# Nanobody design against eukaryotic translation initiation factor 4 gamma 3-like isoform X1

The target is eukaryotic translation initiation factor 4 gamma 3-like isoform X1 from Alosa sapidissima, possibly a single domain of it.

Target sequence: MFHRVMKKLRQISIHSELHLRAVVEMVTERAIAEPKFSKVYADLCCCMKGLKVPMAEKRGTTLNFQKLLLNCCKMEFERAVEQVEERQIEDRQRHLEEGLEKTCVEVQQRSLGIFKFIGELFKLKMVSEGIIHDCIVRLLKKSKSLRLKSTSTGHFNPLWSLCVLLCTTGKDLDFERAKPRMDQYFNQMKNPPTGFISCCRMWLI

Starting nanobody, numbered sequentially along the chain: QVQLQESGGGLVQAGGSLRLSCAVSGITSSSYYAYWYRQAPGKQRELVAIILSPSLKFYADSAKGRFTISRDNTKNTVYLQMDNLKPEDTAVYYCNAEDEDDEYWGQGTQVTVSS

Predicted structure:
Amino acid sequence: MFHRVMKKLRQISIHSELHLRAVVEMVTERAIAEPKFSKVYADLCCCMKGLKVPMAEKRGTTLNFQKLLLNCCKMEFERAVEQVEERQIEDRQRHLEEGLEKTCVEVQQRSLGIFKFIGELFKLKMVSEGIIHDCIVRLLKKSKSLRLKSTSTGHFNPLWSLCVLLCTTGKDLDFERAKPRMDQYFNQMKNPPTGFISCCRMWLI
Amino acid sequence: QVQLQESGGGLVQAGGSLRLSCAVSGITSSSYYAYWYRQAPGKQRELVAIILSPSLKFYADSAKGRFTISRDNTKNTVYLQMDNLKPEDTAVYYCNAEDEDDEYWGQGTQVTVSS
């Protein structure tokens, strides 16, 4: 449904900062919620990457679609990852244990969705390799942080999001440049998720 | 079975106003996005307005500032308020709705703007 809406939006001239922001936020949310259409949404974003509008508050400065999209993706990544610990604290009461499990599953699903979308955007050169490396580093840091707390949810593992990101980017990522960092992490990993190393070898090695 | 039925077209003098209505049946008001298209004689059908939510509406440059798309979910009806009409707005206007599965079209309503 929404991917057909995006095709119609291309027929309409977008001239306001408010409308451009609204389109970017909707595309990002839909790509997260519907990962099976993630490539379609990324392709549509690529078709709109040259859109620019004047900024309402900064004269002589333009706001472009691609910069807004990257900022929105960054915000969604940070929200999804950072909210896991906050929701776990809020849901620790006995009466909310079912709510805790649902919350962790939802956060994991959204995390998989955003990293698949970022990977598709990278393949279209909408996202820089530097941003992909930042995502890898943050996912590795989050995985270490969660393991050090000795709390296990079983339903959230940042390494599955890393697997999705690496599988989606495939050979388009400069593997030689990333390899020393990945080797270092694998050497320090005590209990990798079942199938993680095999998944990464299949798509990267 | 989904049906869209436009009404409210007619003849109006330049500078006048018309309100088009599109009665939607066969789908619930929360399950579709709505659009208005128009087709002038000898031209291709063109998108005029989009409504995705009460606060998220888009317009073609030719309609911006003069046309307003809206909807009434209790009546399952989509509207196009057209103000300050010009002879170049003369066209058949079509209601279009899109749900998860498919895209639906009305039969069209004629709008004629005389100078």

All structures and binding outcomes described here come from computation, and none has been measured.

## L52F/E98D/E100P

In the binder's CDR2, L52 rests against target V5 and M26. In CDR3, E98 forms salt bridges with target R4 and K8, and E100 has a backbone hydrogen bond to R4. As a variant of the starting design, L52F/E98D/E100P is predicted to bind more strongly and becomes the best design so far.

F52 reaches target V5, L9 and L44, D98 keeps the salt bridges, and P100 lies against target M1. Binder S53 picks up target Y41 and binder L56 meets V27, while binder I50 loses L9. The larger ring may fill a hydrophobic patch better, and proline may stiffen CDR3, but this mutant cannot separate the replacements.

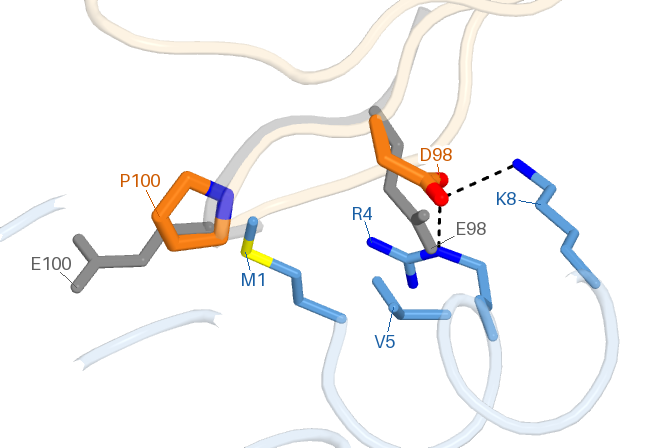
E98D and E100P near target M1, R4, V5 and K8, with the old binder laid onto the new pose, old side chains gray, new ones orange and target residues blue. Throughout, dashed lines are the polar contacts of just the one model drawn; the text goes by what most predictions agree on, which may be fewer bonds.

## S55D

Binder S55, in CDR2, touches target R30 and hydrogen-bonds to target E34. The replacement is expected to loosen the binder's hold and is not kept.

D55 sits close to E34, so charge repulsion probably takes the place of a favorable hydrogen bond in this arrangement of the loop. Binder I50 also loses contact with target K8.

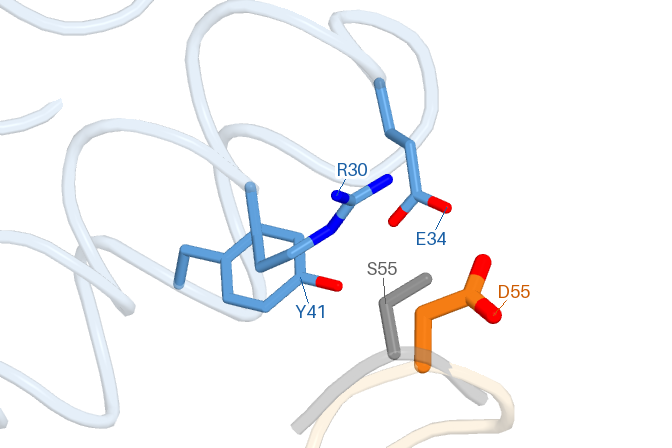
S55D with target R30, E34 and Y41.

## F58V/D99Y/D102Q

F58, in the binder's CDR2, contacts target L9, V23 and M26, while CDR3 residues D99 and D102 make backbone hydrogen bonds to target R4. This mutant is modelled as a worse binder than the best design so far.

V58 touches only target I12. Y99 keeps its backbone bond, Q102 only grazes R4, and binder I50 loses K8. The small valine leaves hydrophobic surface uncovered, and CDR3 loses negative charge near an arginine. Either could contribute.

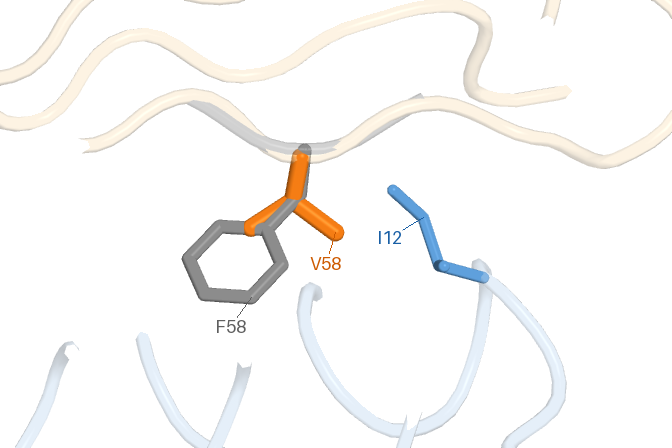
F58V beside target I12, with the old binder laid onto the new pose.

## S53D/F58M/Y59L

These replacements all fall in CDR2. Binder S53 touches and hydrogen-bonds to target Y41, F58 covers target L9, V23 and M26, and Y59 just brushes target I12. With S53D/F58M/Y59L, predicted affinity decreases, and the mutant is set aside.

D53 and L59 make much the same contacts as their predecessors. M58 holds L9 and reaches I12 but gives up V23 and M26. The binder also loses the S55 bond to target E34 and the L56 contact with Y41. Removing the ring at 58 is a plausible cause, though it is not tested alone.

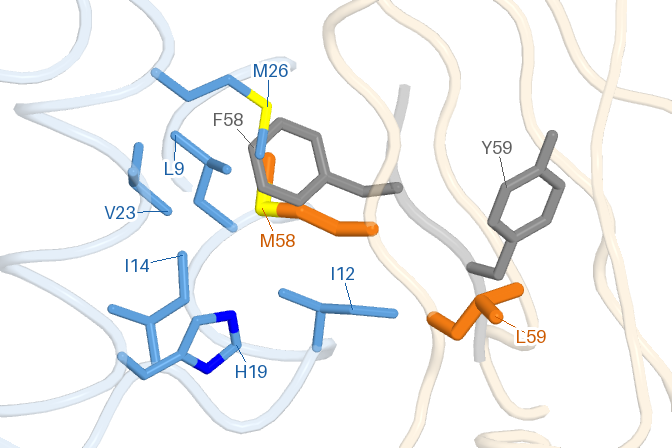
F58M and Y59L with target L9, I12, I14, H19, V23 and M26.

## D102G

Binder D102, in CDR3, engages target R4 through a backbone hydrogen bond. The computed effect of D102G is roughly affinity-preserving, and the best design so far retains D102.

Glycine makes the same bond, which suggests that the aspartate side chain adds little here.

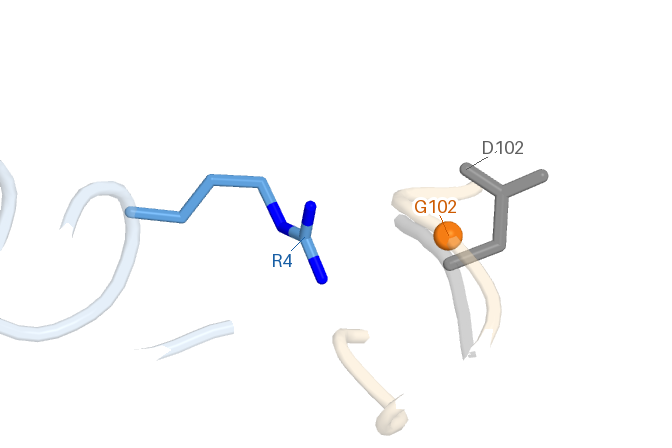
D102G beside target R4.

## D98E

Binder D98 lies against target R4 and forms salt bridges with R4 and K8. Restoring the original glutamate gives a mutant predicted to bind far more weakly than the best design so far.

It cannot be placed reliably on the target, so its contacts are unknown. The charge is unchanged, which points to side-chain length. Since E98 makes these salt bridges in the starting design, the preference for aspartate may depend on the accompanying F52 and P100.

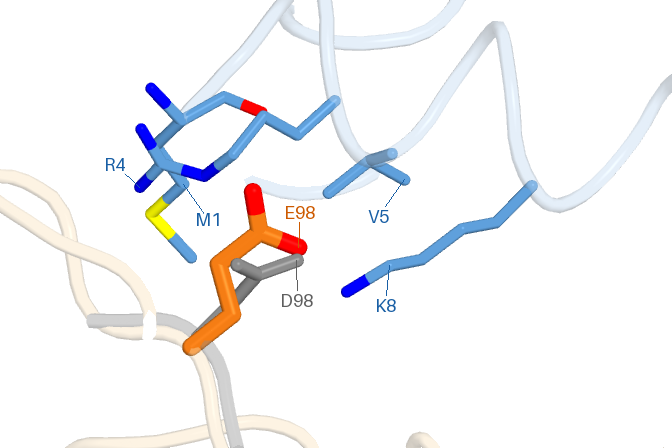
D98E near target M1, R4, V5 and K8, with the mutant laid onto the earlier design's pose.

## Y35A

Y35, in the binder's CDR1, lies against K8 on a target helix. With alanine here, the modelled hold is much looser, and the replacement is dropped.

No dependable binding arrangement emerges. An aromatic ring suits the long aliphatic stem of a lysine, and alanine probably removes that support. The tyrosine may also brace neighboring binder side chains.

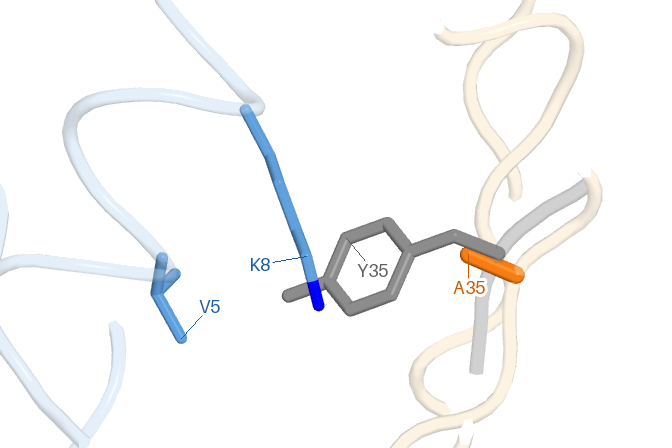
Y35A with target V5 and K8.

## I50T/D101Q/D102E

Binder I50, in CDR2, contacts target K8 and I12. In CDR3, D101 has only slight contact with target R4, and D102 has its backbone bond to R4. The mutant is predicted to be a poorer binder than the best design so far.

T50 loses K8 and scarcely reaches I12, and binder Y33 loses target V5. Q101 and E102 meet R4 much as before. The smaller, more polar threonine is the likeliest cause, although the CDR3 replacements cannot be excluded.

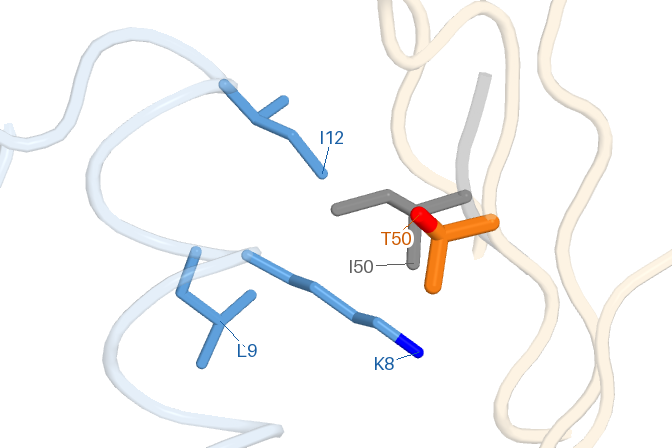
I50T with target K8, L9 and I12.

## Y33S

Binder Y33, in CDR1, covers target M1 and V5. With Y33S, affinity is expected to fall sharply, so the tyrosine stays.

The mutant has no trustworthy position on the target. Serine is presumably too small and polar to cover these hydrophobic side chains.

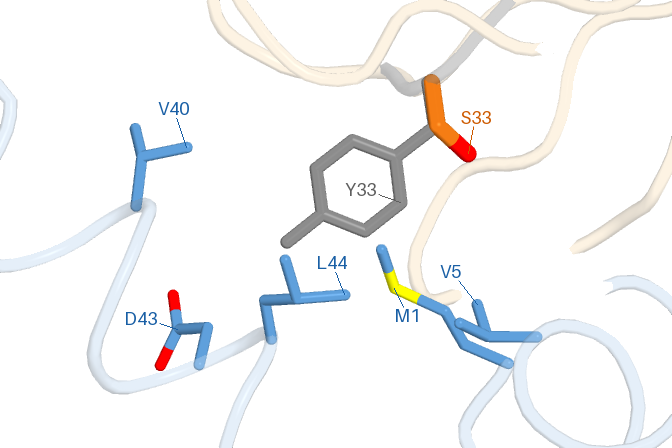
Y33S near target M1, V5, V40, D43 and L44, with the mutant laid onto the earlier design's pose.

## D99I

Binder D99, in CDR3, makes a backbone hydrogen bond to target R4. D99I is computed to be affinity-lowering and is not carried forward.

The backbone bond survives, binder F58 gains target I12, and binder S53 no longer rests against Y41. These shifts do not clearly explain the result. Negative charge near R4 may help even without a salt bridge, which would also fit the mutant containing D99Y.

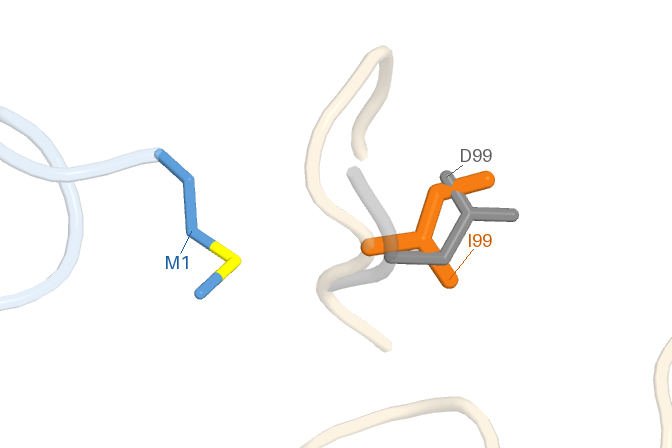
D99I near target M1, with the old binder laid onto the new pose.

## Y35V

This replacement returns to binder Y35 and its contact with target K8. The valine mutant is predicted to bind more weakly than the best design so far.

V35 still touches K8, and binder Y33 now contacts and hydrogen-bonds to that lysine. However, binder L47 loses target I12, I50 loses K8, and F58 trades L9 for I12. Valine seems to preserve more than alanine does, but both results suggest that the tyrosine's bulk helps organize the surrounding interface.

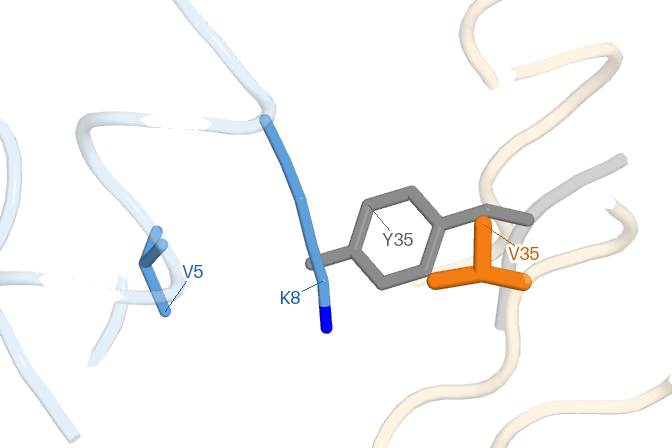
Y35V with target V5 and K8.

## S53F

Binder S53, in CDR2, touches target Y41 and hydrogen-bonds to it. Phenylalanine here tightens the predicted hold, and this mutant becomes the best design so far.

F53 meets target F37, while binder P54 takes up contact with Y41. Binder S55 loses its bond to E34 and no longer lies against R30, though it hydrogen-bonds to that arginine. Binder L56 loses target V27. Burying aromatic surface apparently outweighs these losses.

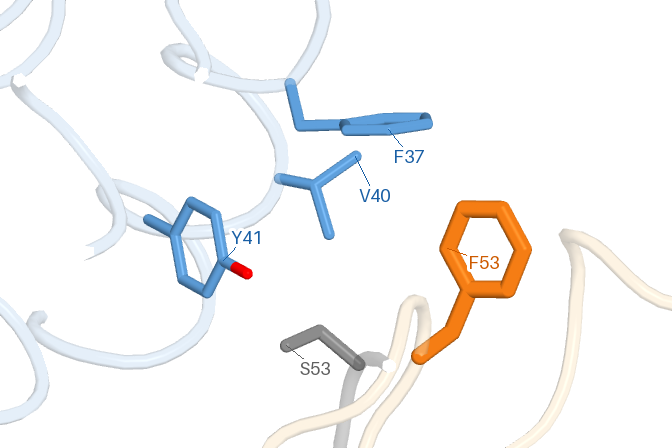
S53F with target F37, V40 and Y41.

## D98W

In the design carrying F53, binder D98 lies against target R4 and forms a salt bridge with it. D98W is modelled as a worse binder than the best design so far.

The nanobody binds in a different pose, with W98 against target L159, W160, C163, P193, G195 and F196. Tryptophan cannot form the salt bridge and probably fits poorly beside R4. Its new hydrophobic contacts lie on another part of the target and do not appear to compensate.

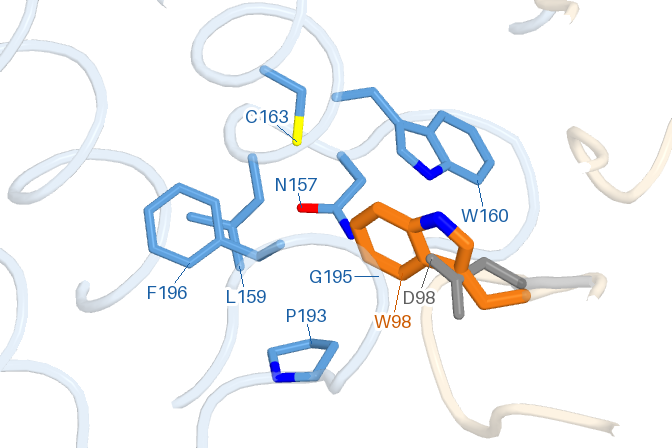
D98W with target N157, L159, W160, C163, P193, G195 and F196, the old binder laid onto the new pose.

## I50V

Binder I50 spans target K8 and I12. With I50V, predicted affinity drops steeply, and isoleucine is retained.

V50 keeps I12 but loses K8. Binder F58 loses target L9, while L56 regains V27. The penalty is large for a single methylene group, and the contacts explain it only in part. Threonine also loses K8, so this position appears to need isoleucine's reach.

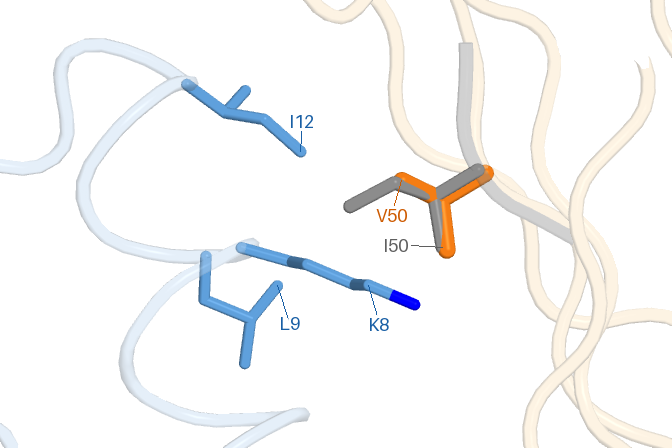
I50V with target K8, L9 and I12.

## S55D alongside F53

With F53 in place, binder S55 hydrogen-bonds to target R30 and no longer to E34. In this setting, S55D is computed to be affinity-enhancing and is kept.

D55 forms a salt bridge with R30 and touches target M26. Binder F53 moves from target F37 to R30, Y41 and L44, while P54 loses F37 and Y41. The same replacement is unfavorable alongside S53, where it lands near E34. F53 probably repositions the loop so that the aspartate meets an opposite charge.

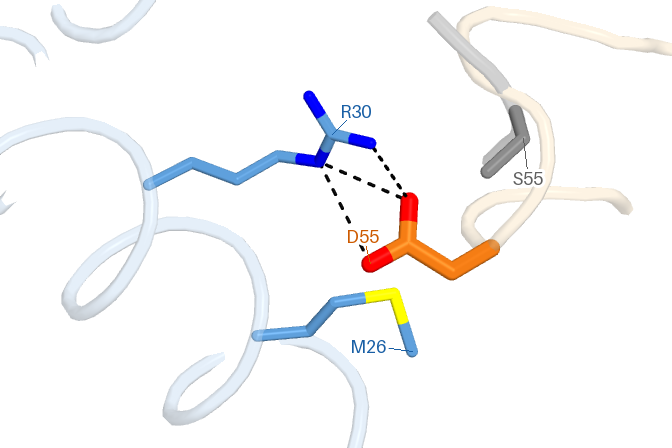
S55D with target M26 and R30, the old binder laid onto the new pose.

## The resulting design

The best design overall carries L52F/S53F/S55D/E98D/E100P. It is predicted to bind far better than the starting nanobody, with moderate confidence in the modelled interface.

Final sequence: QVQLQESGGGLVQAGGSLRLSCAVSGITSSSYYAYWYRQAPGKQRELVAIIFFPDLKFYADSAKGRFTISRDNTKNTVYLQMDNLKPEDTAVYYCNADDPDDEYWGQGTQVTVSS

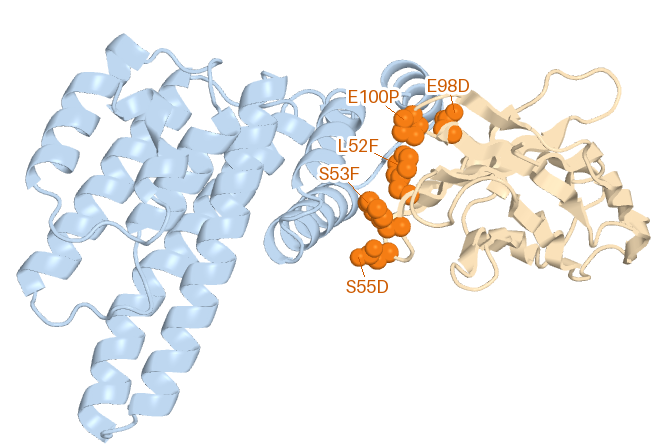
The whole final complex, with the target pale blue, the binder pale orange and side chains that differ from the start shown as orange spheres.

## What the target wants from a binder

The predictions favor large hydrophobic side chains over the target's helical face. Binder Y33 covers target M1, V5 and L44, F52 covers V5, L9 and L44, and F53 lies against R30, Y41 and L44. Binder L56 meets V23 and M26, while F58 reaches L9, I12, I14, V23, M48 and L51. The support for F52 and F58 comes only from combined replacements.

Target K8 appears to want both nonpolar cover and polar partners. Binder Y35, Y37, L47 and I50 surround it, N96 hydrogen-bonds to it, and D98 and E103 form salt bridges with it. Aspartate is favored at binder 98, where it also pairs with target R4, and at 99. At 55 it is favored when F53 is present and it can pair with R30. Position 102 works through its backbone and tolerates glycine.

The predictions argue against shrinking binder Y33, Y35 or I50, putting glutamate or tryptophan at 98 in the improved designs, making 99 hydrophobic, or placing an acid near target E34. They also show that a rejected replacement can merit another test once a neighboring residue changes.